Scientist: A histidine at the end of a helix sits in the middle of this site, on a PepSY domain-containing protein from Paraburkholderia. The binder is an antibody Fv.

The target sequence is: MLKTTALIVTLGCSGAALASSSVTCPVHPTAEWLNEADARAQIEAHGYKIAKLQIDDNCYEVEAYNQDGRKVELHYDTKTLAVIRQKME

The starting antibody is: VH: EVQLVESGGGLVQPGGSLRLSCAASGFTLSDYEMHWVRQATGKGLEWVSGINVLGMTMYPDSVKGRFTISRENAKNSLYLQMNSLRAGDTAVYYCARVLKVGGVIKLGFDVWGQGTTVTVSS VL: DIQMTQSPSTLSASVGDRVTITCRASQSVSSFLAWYQQKPGKAPKLLIYKASTLYSGVPSRFSGSGSGTEFTLTISSLQPDDFATYYCKQFYRPFTFGQGTKVEIK

Predicted starting complex, target first:
């Protein structure tokens, strides 16, 4: 994962080295999660072409492509499918 | 007050083009996923197009390649460019906003405009 | 493609009646179903989302239930304002409405 857009001056760090760019989502009991098949269906229904979906740090972490072929990275809450973080490129 | 107002409908010959507009007020349009839905007289509702918050667009096969959804954030407006129009495209066209509750992206259309009528006839 | 089939197509009822409308999906849509009310010449209005959650400002006489392939909209005591056409719509994958159920005065 390349983070060359470390436009860094943003929020990631206050003078210390940035933590690795992991994103942490709210914790939910696994029984409350939207299952992976339903999550994928919803993400695709809203216009994304998913290249990769995985569970990481309590998120559905998604790599997808927009209509221009540019890569987007999205982190979703596993229960609500709220977008916790989004990154273009 | 949250409102959507469609315009740009009219009578057009088959093969012609129209551009529909949808002006939003009371909310920032680019914060929401937006859609177009149509309804022919006496018929049910049919989904026509969508654009998500990242600008990615969606179309059913029936209009893909002929219709283009877009938005202009400076004017808080949504558009539908319709080309190569056919008699089967005759309908009332609504713009609609996707409900968000706690950031959930798939809850239904909570705000609709009043519609604009497109008639494709020789 | 997910077909949504509503029943009945038309329903005659009196003020005060309990009204039940069903919506059947050709394949599972999980809980991603909404209900709309539409009056002639007007845009639809959202009633229920996520199968059973009442939209803000909708009277509590409306309720929704079901998941997977079978869903029900219930009006516990029909009021004059409730004579309209009702549509279900799935939000699981692009994007289909039921054909509608017209609720008419008896």
């Amino acid at each position: 994962m390349l983070k060359t857009t470390a436009l860094i001056v943003t929020l990631g760090c206050s003078g210390a080295a940035l933590a690795s760019s992991s994103v942490t989502c709210p914790v939910h009991p696994t029984a409350e999660w939207l299952n992976e098949a339903d999550a994928r269906a919803q993400i695709e229904a809203h216009g994304y072409k998913i290249a990769k979906l995985q569970i990481d740090d309590n998120c559905y972490e998604v790599e997808a492509y927009n209509q221009d072929g540019r890569k987007v990275e999205l982190h979703y809450d596993t229960k609500t499918l709220a977008v916790i973080r989004q990154k273009m490129e | 007050e949250v409102q959507l107002v469609e315009s740009g409908g009219g009578l057009v010959q088959p093969g012609g083009s129209l551009r529909l507009s949808c002006a939003a007020s009371g909310f920032t349009l680019s914060d929401y996923e937006m859609h177009w839905v149509r309804q022919a007289t006496g018929k049910g509702l049919e989904w026509v197009s969508g654009i998500n918050v990242l600008g990615m667009t969606m179309y059913p096969d029936s209009v893909k390649g002929r219709f283009t959804i877009s938005r202009e954030n400076a004017k808080n407006s949504l558009y539908l460019q319709m080309n190569s129009l056919r008699a089967g495209d005759t309908a009332v066209y609504y713009c609609a906003r996707v409900l968000k509750v706690g950031g959930v992206i798939k809850l239904g259309f909570d705000v609709w405009g009043q519609g604009t009528t497109v008639t494709v006839s020789s | 493609d997910i077909q949504m089939t509503q029943s009945p197509s038309t329903l005659s009822a009196s003020v005060g009646d309990r009204v039940t409308i069903t919506c059947r999906a050709s394949q599972s849509v999980s809980s991603f179903l909404a209900w709309y009310q539409q009056k002639p010449g007007k845009a639809p209005k959202l009633l229920i989302y996520k199968a059973s959650t009442l939209y803000s400002g909708v009277p509590s006489r409306f309720s929704g239930s079901g998941s997977g392939t079978e869903f029900t909209l219930t009006i516990s005591s029909l009021q004059p304002d409730d004579f309209a056409t009702y549509y279900c719509k799935q939000f699981y994958r692009p994007f289909t409405f039921g054909q509608g159920t017209k609720v008419e005065i008896k």

How do they meet?

Colleague: Every structure here is computed, and each change's effect is inferred from a predicted interface rather than measured. Antibody residues carry H: or L: for the heavy or light chain, numbered sequentially along each, and target residues have no prefix. The heavy chain surrounds that histidine, His46, and reaches Tyr48, Gln67 and Thr80. The light chain lies along the helix from Asp38 to Ala45. This is our first reference.

Scientist: Take H:Asn52Thr in CDR-H2. The asparagine hydrogen-bonds to the His46 backbone and to Tyr48, and rests against that tyrosine.

Colleague: The predicted effect is neutral, so the reference stays. Threonine gives up those bonds and leans on His46, while H:Met56 gains contact with Gln67. The new packing may offset what is lost.

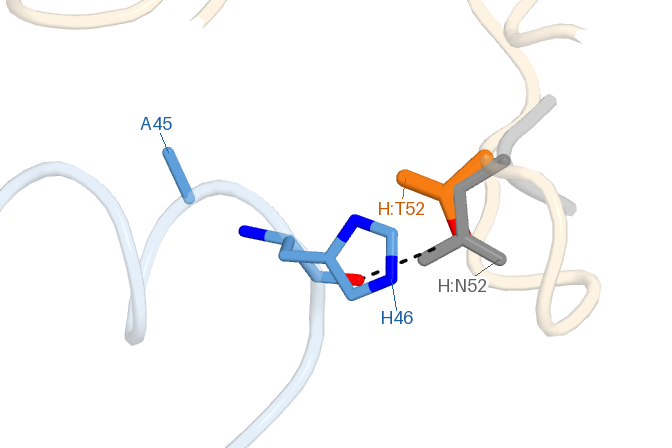
H:Asn52Thr beside Ala45 and His46, with the old side chain gray, the new one orange and target residues blue. The close-ups each come from a single predicted structure, whose polar contacts are dashed; the text goes by what most predictions agree on, which may be fewer bonds.

Scientist: What about H:Leu54Val, L:Phe32Tyr and L:Tyr92His together? The leucine touches Tyr48 and Gln86, and the phenylalanine covers Leu34, Asp38 and Gln42. The tyrosine lies over Asp38 and Ala41, hydrogen-bonding to the aspartate.

Colleague: That has a strongly negative predicted effect. The model cannot place this antibody reliably, so there are no new contacts to read. Disturbing both rings over the helix is a plausible cause, but no change is isolated.

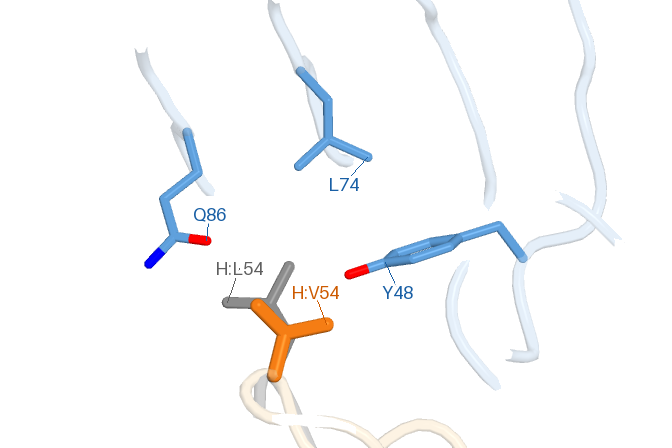
H:Leu54Val shown with Tyr48, Leu74 and Gln86.

Scientist: And H:Gly55Val with L:Phe32Val and L:Tyr92Phe? The glycine has no lasting contact, and those same rings sit over Asp38.

Colleague: Again the prediction is strongly negative, with no dependable pose. Valine removes a broad aromatic face, and phenylalanine lacks the hydroxyl that can bond to Asp38. Both designs that alter this pair suffer, which suggests it matters, though the heavy-chain changes could contribute.

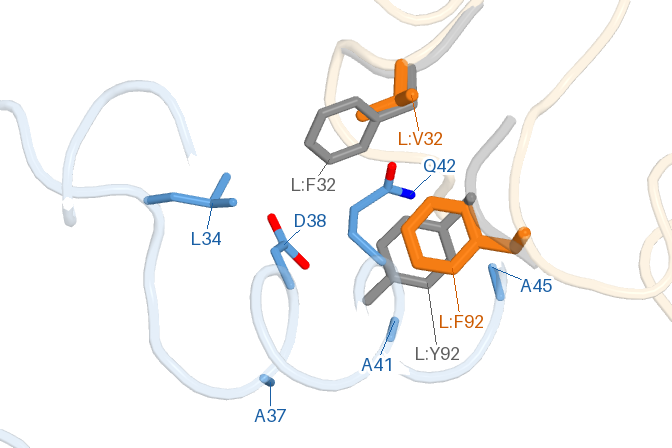
L:Tyr92Phe and L:Phe32Val near Leu34, Asp38, Ala41 and Gln42.

Scientist: L:Arg93, in CDR-L3, only grazes Ala41 and Ala45. What does L:Arg93Phe do?

Colleague: The predicted effect is negligible, although the antibody shifts. Phenylalanine meets His46, Gly47 and Gln67, and its backbone bonds to that of Ala45. Meanwhile H:Asn52 trades its bonds to His46 and Tyr48 for one to Gln86. It looks like an even exchange, and we keep the arginine.

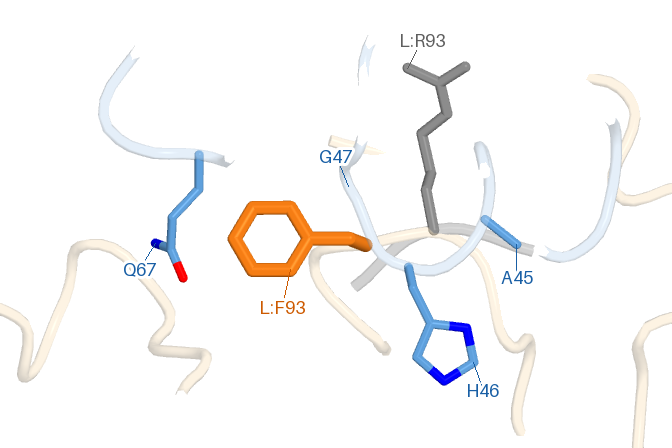
L:Arg93Phe with Ala45, His46, Gly47 and Gln67.

Scientist: In CDR-H3, H:Val104 rests against Thr80. How does H:Val104Gly fare?

Colleague: Its predicted effect is large and positive, and this design becomes the reference. The glycine backbone hydrogen-bonds to His46 and to the Thr80 backbone, and neighboring H:Ile105 now reaches Leu34 and Thr80. Removing a branched side chain probably lets the loop bend and settle closer, so main-chain groups can pair up. That seems to outweigh losing the bond from H:Asn52 to Tyr48.

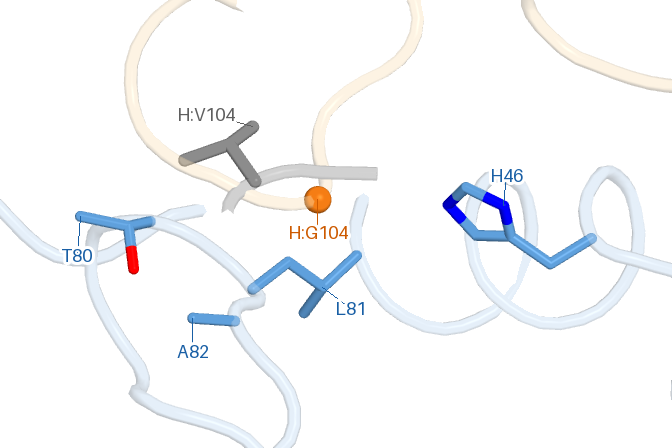
H:Val104Gly beside His46, Thr80, Leu81 and Ala82.

Scientist: In this reference, the backbone of H:Gly55 bonds to Gln67. What happens with H:Gly55Gln?

Colleague: It comes out neutral in the prediction and is not kept. The glutamine only brushes Gln67, and the backbone bond from H:Thr57 to that residue also goes. Those particular bonds appear dispensable.

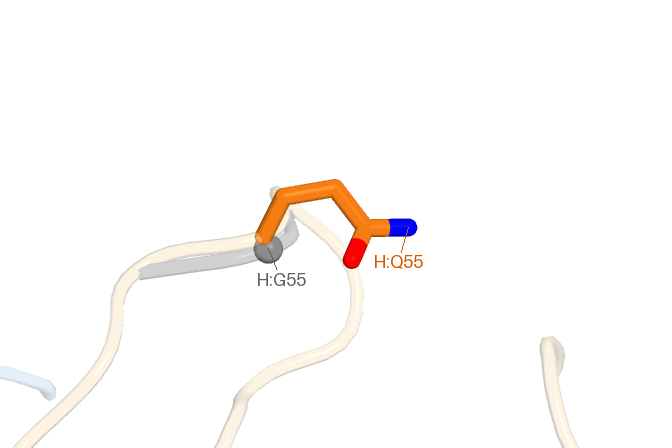
H:Gly55Gln, with no target residue near enough to draw.

Scientist: H:Gly102 makes only glancing contact with Thr80. What of H:Gly102Lys?

Colleague: Here the predicted effect is negative. Lysine gets no better hold on Thr80. H:Gly104 gains a backbone bond to Leu81, but H:Glu33 loses its bond to His46 and H:Leu54 leaves Val83. Perhaps the loop needs glycine's freedom here to seat properly.

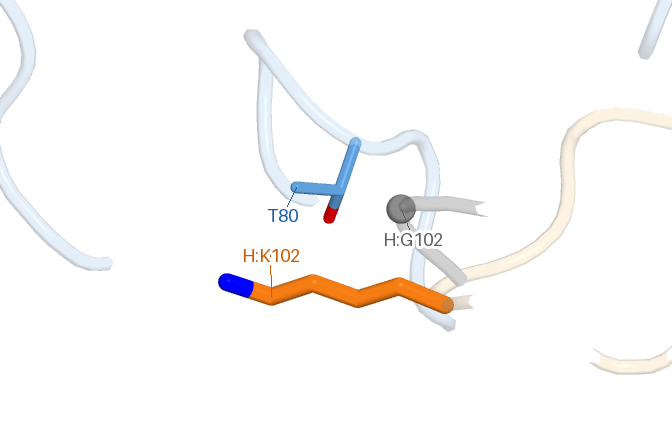
H:Gly102Lys near Thr80.

Scientist: Consider H:Asn52Asp, H:Met56Asn and H:Ile105Arg together. The asparagine touches His46 and bonds to its backbone. The methionine spans Gly47, Tyr48, Asn66 and Gln67, and the isoleucine touches Leu34 and Thr80.

Colleague: The combination is predicted to have a negative effect. Aspartate stays against His46 without the bond, and the new asparagine keeps only Tyr48. Arginine touches Thr80 and pairs with it backbone to backbone, but misses Leu34. Replacing hydrophobic side chains with polar ones may cost useful packing, though the blame cannot be divided.

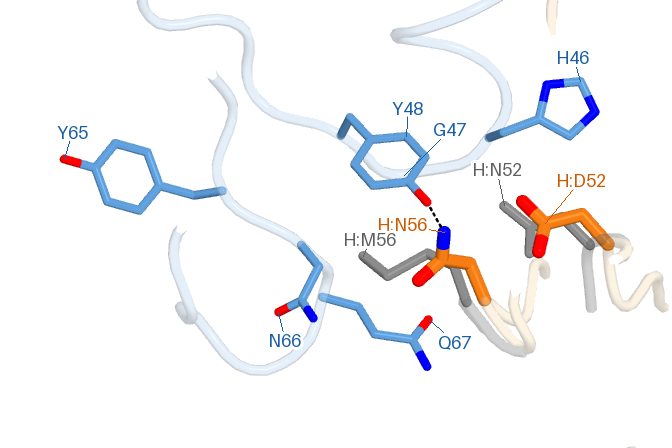
H:Met56Asn and H:Asn52Asp with His46, Tyr48, Asn66 and Gln67.

Scientist: How about H:Leu54Gln, H:Ile105Thr and L:Pro94Lys? The leucine now contacts Val83 and Gln86, the isoleucine Leu34 and Thr80, and the proline Ala45.

Colleague: The predicted effect is about nil, leaving the reference in place. Glutamine keeps the leucine's partners, threonine just skims Thr80, and lysine finds no stable partner. H:Asn52 and H:Gly104 also lose their bonds to His46. These positions seem to tolerate polar residues, at least in this combination.

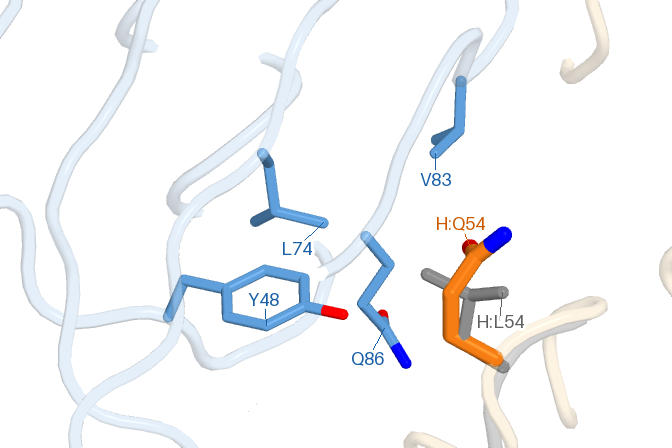
H:Leu54Gln among Tyr48, Leu74, Val83 and Gln86.

Scientist: H:Asn52Thr comes up again, now alongside H:Gly104. Here the asparagine touches His46 and bonds to its backbone.

Colleague: This time the predicted effect is positive, and threonine joins the reference. It stays against His46 without a hydrogen bond, while H:Glu33 loses its bond to His46 and H:Leu54 leaves Gln86. Those losses don't explain a gain. Possibly, with the Tyr48 bond already gone, asparagine has less to give up. The same change can fare differently once another loop has changed.

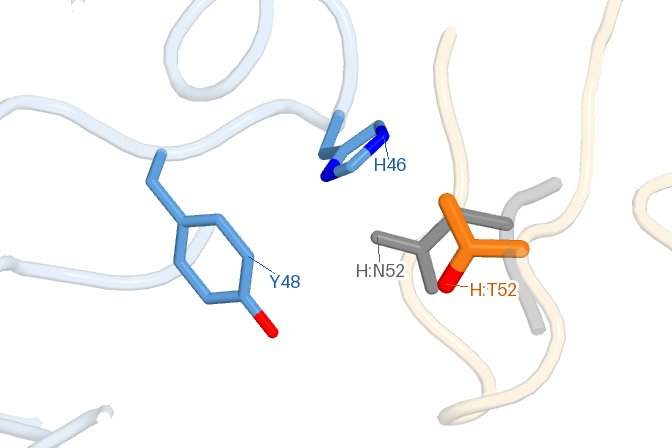
H:Asn52Thr next to His46 and Tyr48.

Scientist: In CDR-L1, L:Ser30 hydrogen-bonds to Asp38. What does L:Ser30Gln bring?

Colleague: A strongly negative predicted effect. Glutamine touches Asp38 but makes no bond to it. L:Arg93 also leaves Ala41, and His46 loses its bond to H:Gly104 while regaining H:Glu33. Serine's short reach probably sets its hydroxyl just where the carboxylate can accept a bond, whereas the longer amide overshoots.

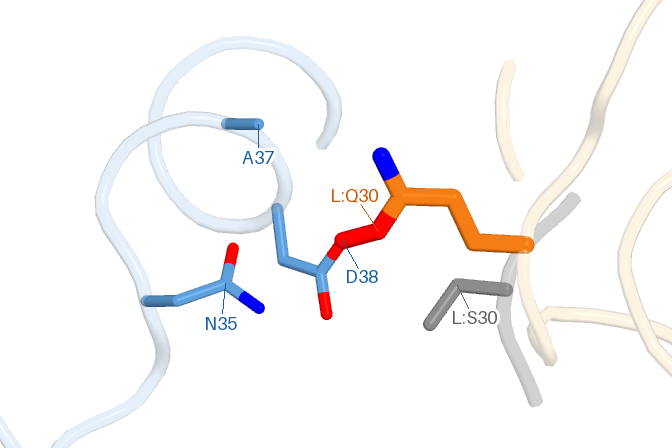
L:Ser30Gln by Asn35, Ala37 and Asp38.

Scientist: H:Thr57 hydrogen-bonds to Gln67. Does H:Thr57Tyr alter anything?

Colleague: The predicted effect is neutral, so threonine remains. The ring lies against Gln67 in place of the bond, and H:Lys106 loses its bond to the Ala45 backbone. This edge of the site seems to accept either packing or polar contact.

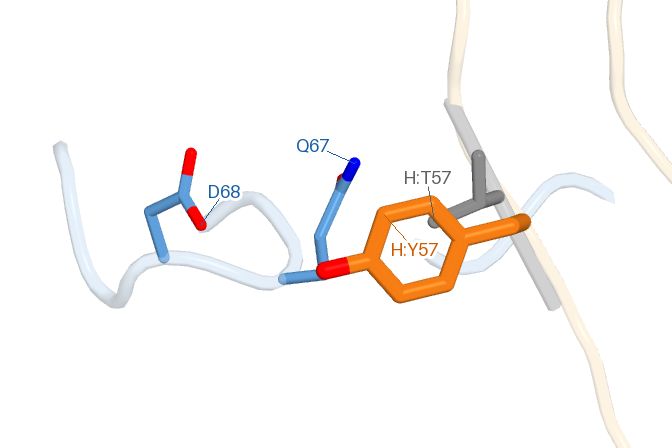
H:Thr57Tyr with Gln67 and Asp68.

Scientist: By now L:Arg93 touches Ala41 and forms a salt bridge with Glu44. What about L:Arg93His?

Colleague: No appreciable effect is predicted, and the reference stands. Histidine touches Glu44 without a salt bridge. Exposed charge pairs often contribute little because water competes for both partners, which may apply here. Phenylalanine is also tolerated at this position in the earlier setting.

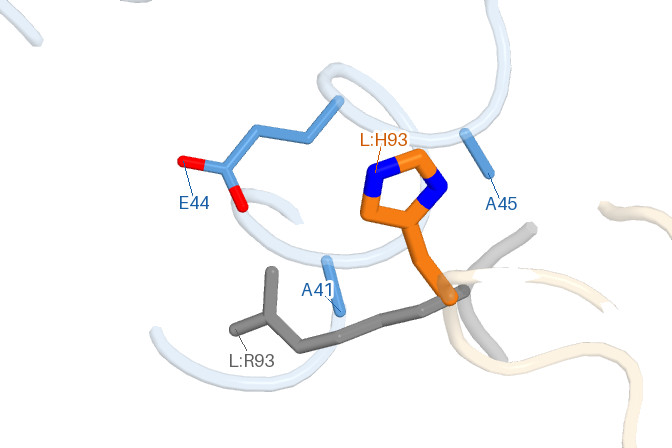
L:Arg93His near Ala41, Glu44 and Ala45.

Scientist: Then H:Met56Arg, where the methionine stretches across Gly47, Tyr48, Asn66 and Gln67?

Colleague: The predicted effect is negative, and by a wide margin. Arginine keeps Tyr48 and Asn66 but loses Gly47 and Gln67, and H:Ile105 comes away from Leu81. Flexible, uncharged methionine probably molds to this patch, while a charged group is costly to bury. The design with asparagine here also covers less of the patch, which fits that reading.

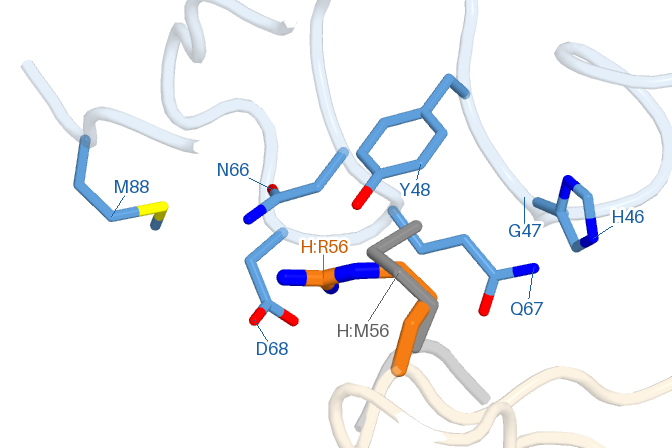
H:Met56Arg with Gly47, Tyr48, Asn66, Gln67 and their neighbors.

Scientist: Take H:Lys106Gln, L:Phe91Tyr and L:Phe95Pro together. The lysine touches Ala45 and hydrogen-bonds to Gln42, His46 and the Ala45 backbone. L:Phe91 bonds to Gln42 through its backbone, and L:Phe95 rests on Ala45.

Colleague: Together they have a positive predicted effect, and all three enter the reference. Tyrosine preserves the backbone bond to Gln42, while neither glutamine nor proline holds a lasting contact. His46 regains its bond to H:Glu33 and loses the one to H:Gly104. The contacts don't account for the gain. Removing a charge near His46 or stiffening CDR-L3 might help, but no single change can take the credit.

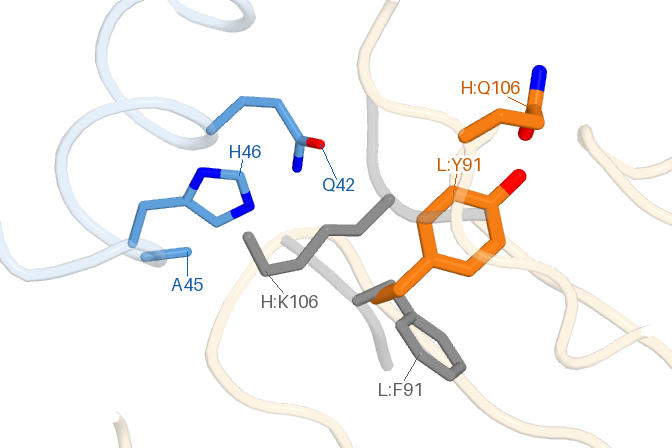
H:Lys106Gln and L:Phe91Tyr beside Gln42, Ala45 and His46.

Scientist: What about H:Leu29Phe, H:Lys100Thr and L:Ser31Thr? None of the original residues stays in contact with the target.

Colleague: Their combined predicted effect is neutral, and they aren't adopted. The replacements make no steady contact either, so they presumably leave the binding surface much as it is.

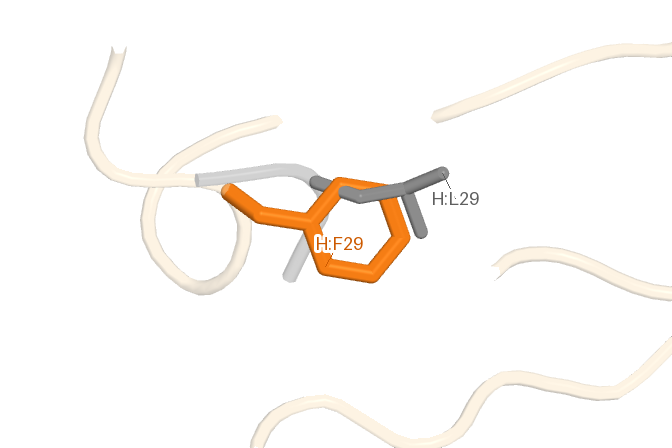
H:Leu29Phe, with no target residue within drawing range.

Scientist: And H:Val101Ser? That CDR-H3 valine has no regular partner on the target.

Colleague: The prediction is essentially unchanged, so valine stays. Serine finds no partner either, suggesting that the interface is indifferent to this swap.

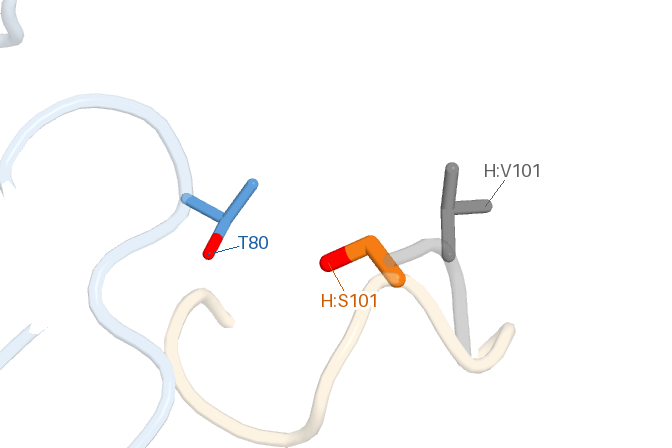
H:Val101Ser with Thr80.

Scientist: Which design comes out best overall?

Colleague: The one carrying H:Asn52Thr, H:Val104Gly, H:Lys106Gln, L:Phe91Tyr and L:Phe95Pro. Its interface is modelled with confidence, and the predicted effect relative to the start is strongly positive.

Its sequence is: VH: EVQLVESGGGLVQPGGSLRLSCAASGFTLSDYEMHWVRQATGKGLEWVSGITVLGMTMYPDSVKGRFTISRENAKNSLYLQMNSLRAGDTAVYYCARVLKVGGGIQLGFDVWGQGTTVTVSS VL: DIQMTQSPSTLSASVGDRVTITCRASQSVSSFLAWYQQKPGKAPKLLIYKASTLYSGVPSRFSGSGSGTEFTLTISSLQPDDFATYYCKQYYRPPTFGQGTKVEIK

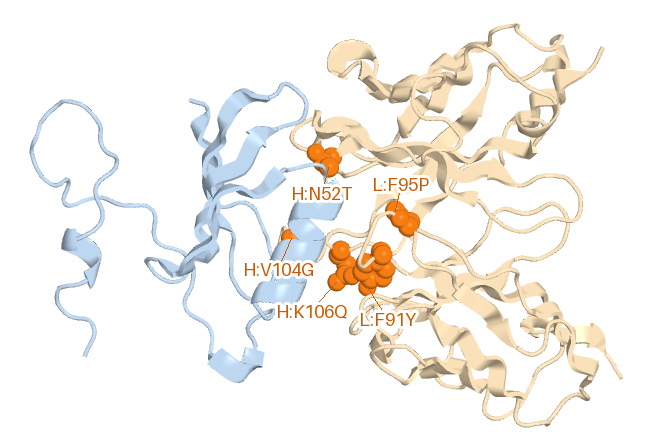
The whole complex, with the target pale blue, the antibody pale orange and side chains that differ from the start as orange spheres.

Scientist: So what does this target want from a binder?

Colleague: Along the helix, the predictions favor a short hydrogen-bond donor, L:Ser30, facing Asp38. They also favor keeping the rings of L:Phe32 and L:Tyr92 over Leu34, Asp38, Ala41 and Gln42, though that evidence comes from combined changes. The backbones of L:Tyr91 and L:Tyr92 bond to Gln42.

Around His46, the best design places H:Glu33 and compact H:Thr52, with flexible, uncharged H:Met56 covering Gly47, Tyr48, Asn66 and Gln67. Near Thr80, the predictions favor glycine at H:102 and H:104, probably so that CDR-H3 can bring its backbone close. In the best design, H:Ile105 supplies the backbone bond to Thr80. H:Gln106, L:Tyr91 and L:Pro95 are favored as a set.

There appears to be latitude at H:54, H:55, H:57, H:101 and L:93. The predictions argue against glutamine's extra length at L:30, a long positive side chain at H:56 or H:102, valine's bulk at H:104, and changing both light-chain rings over Asp38 at once.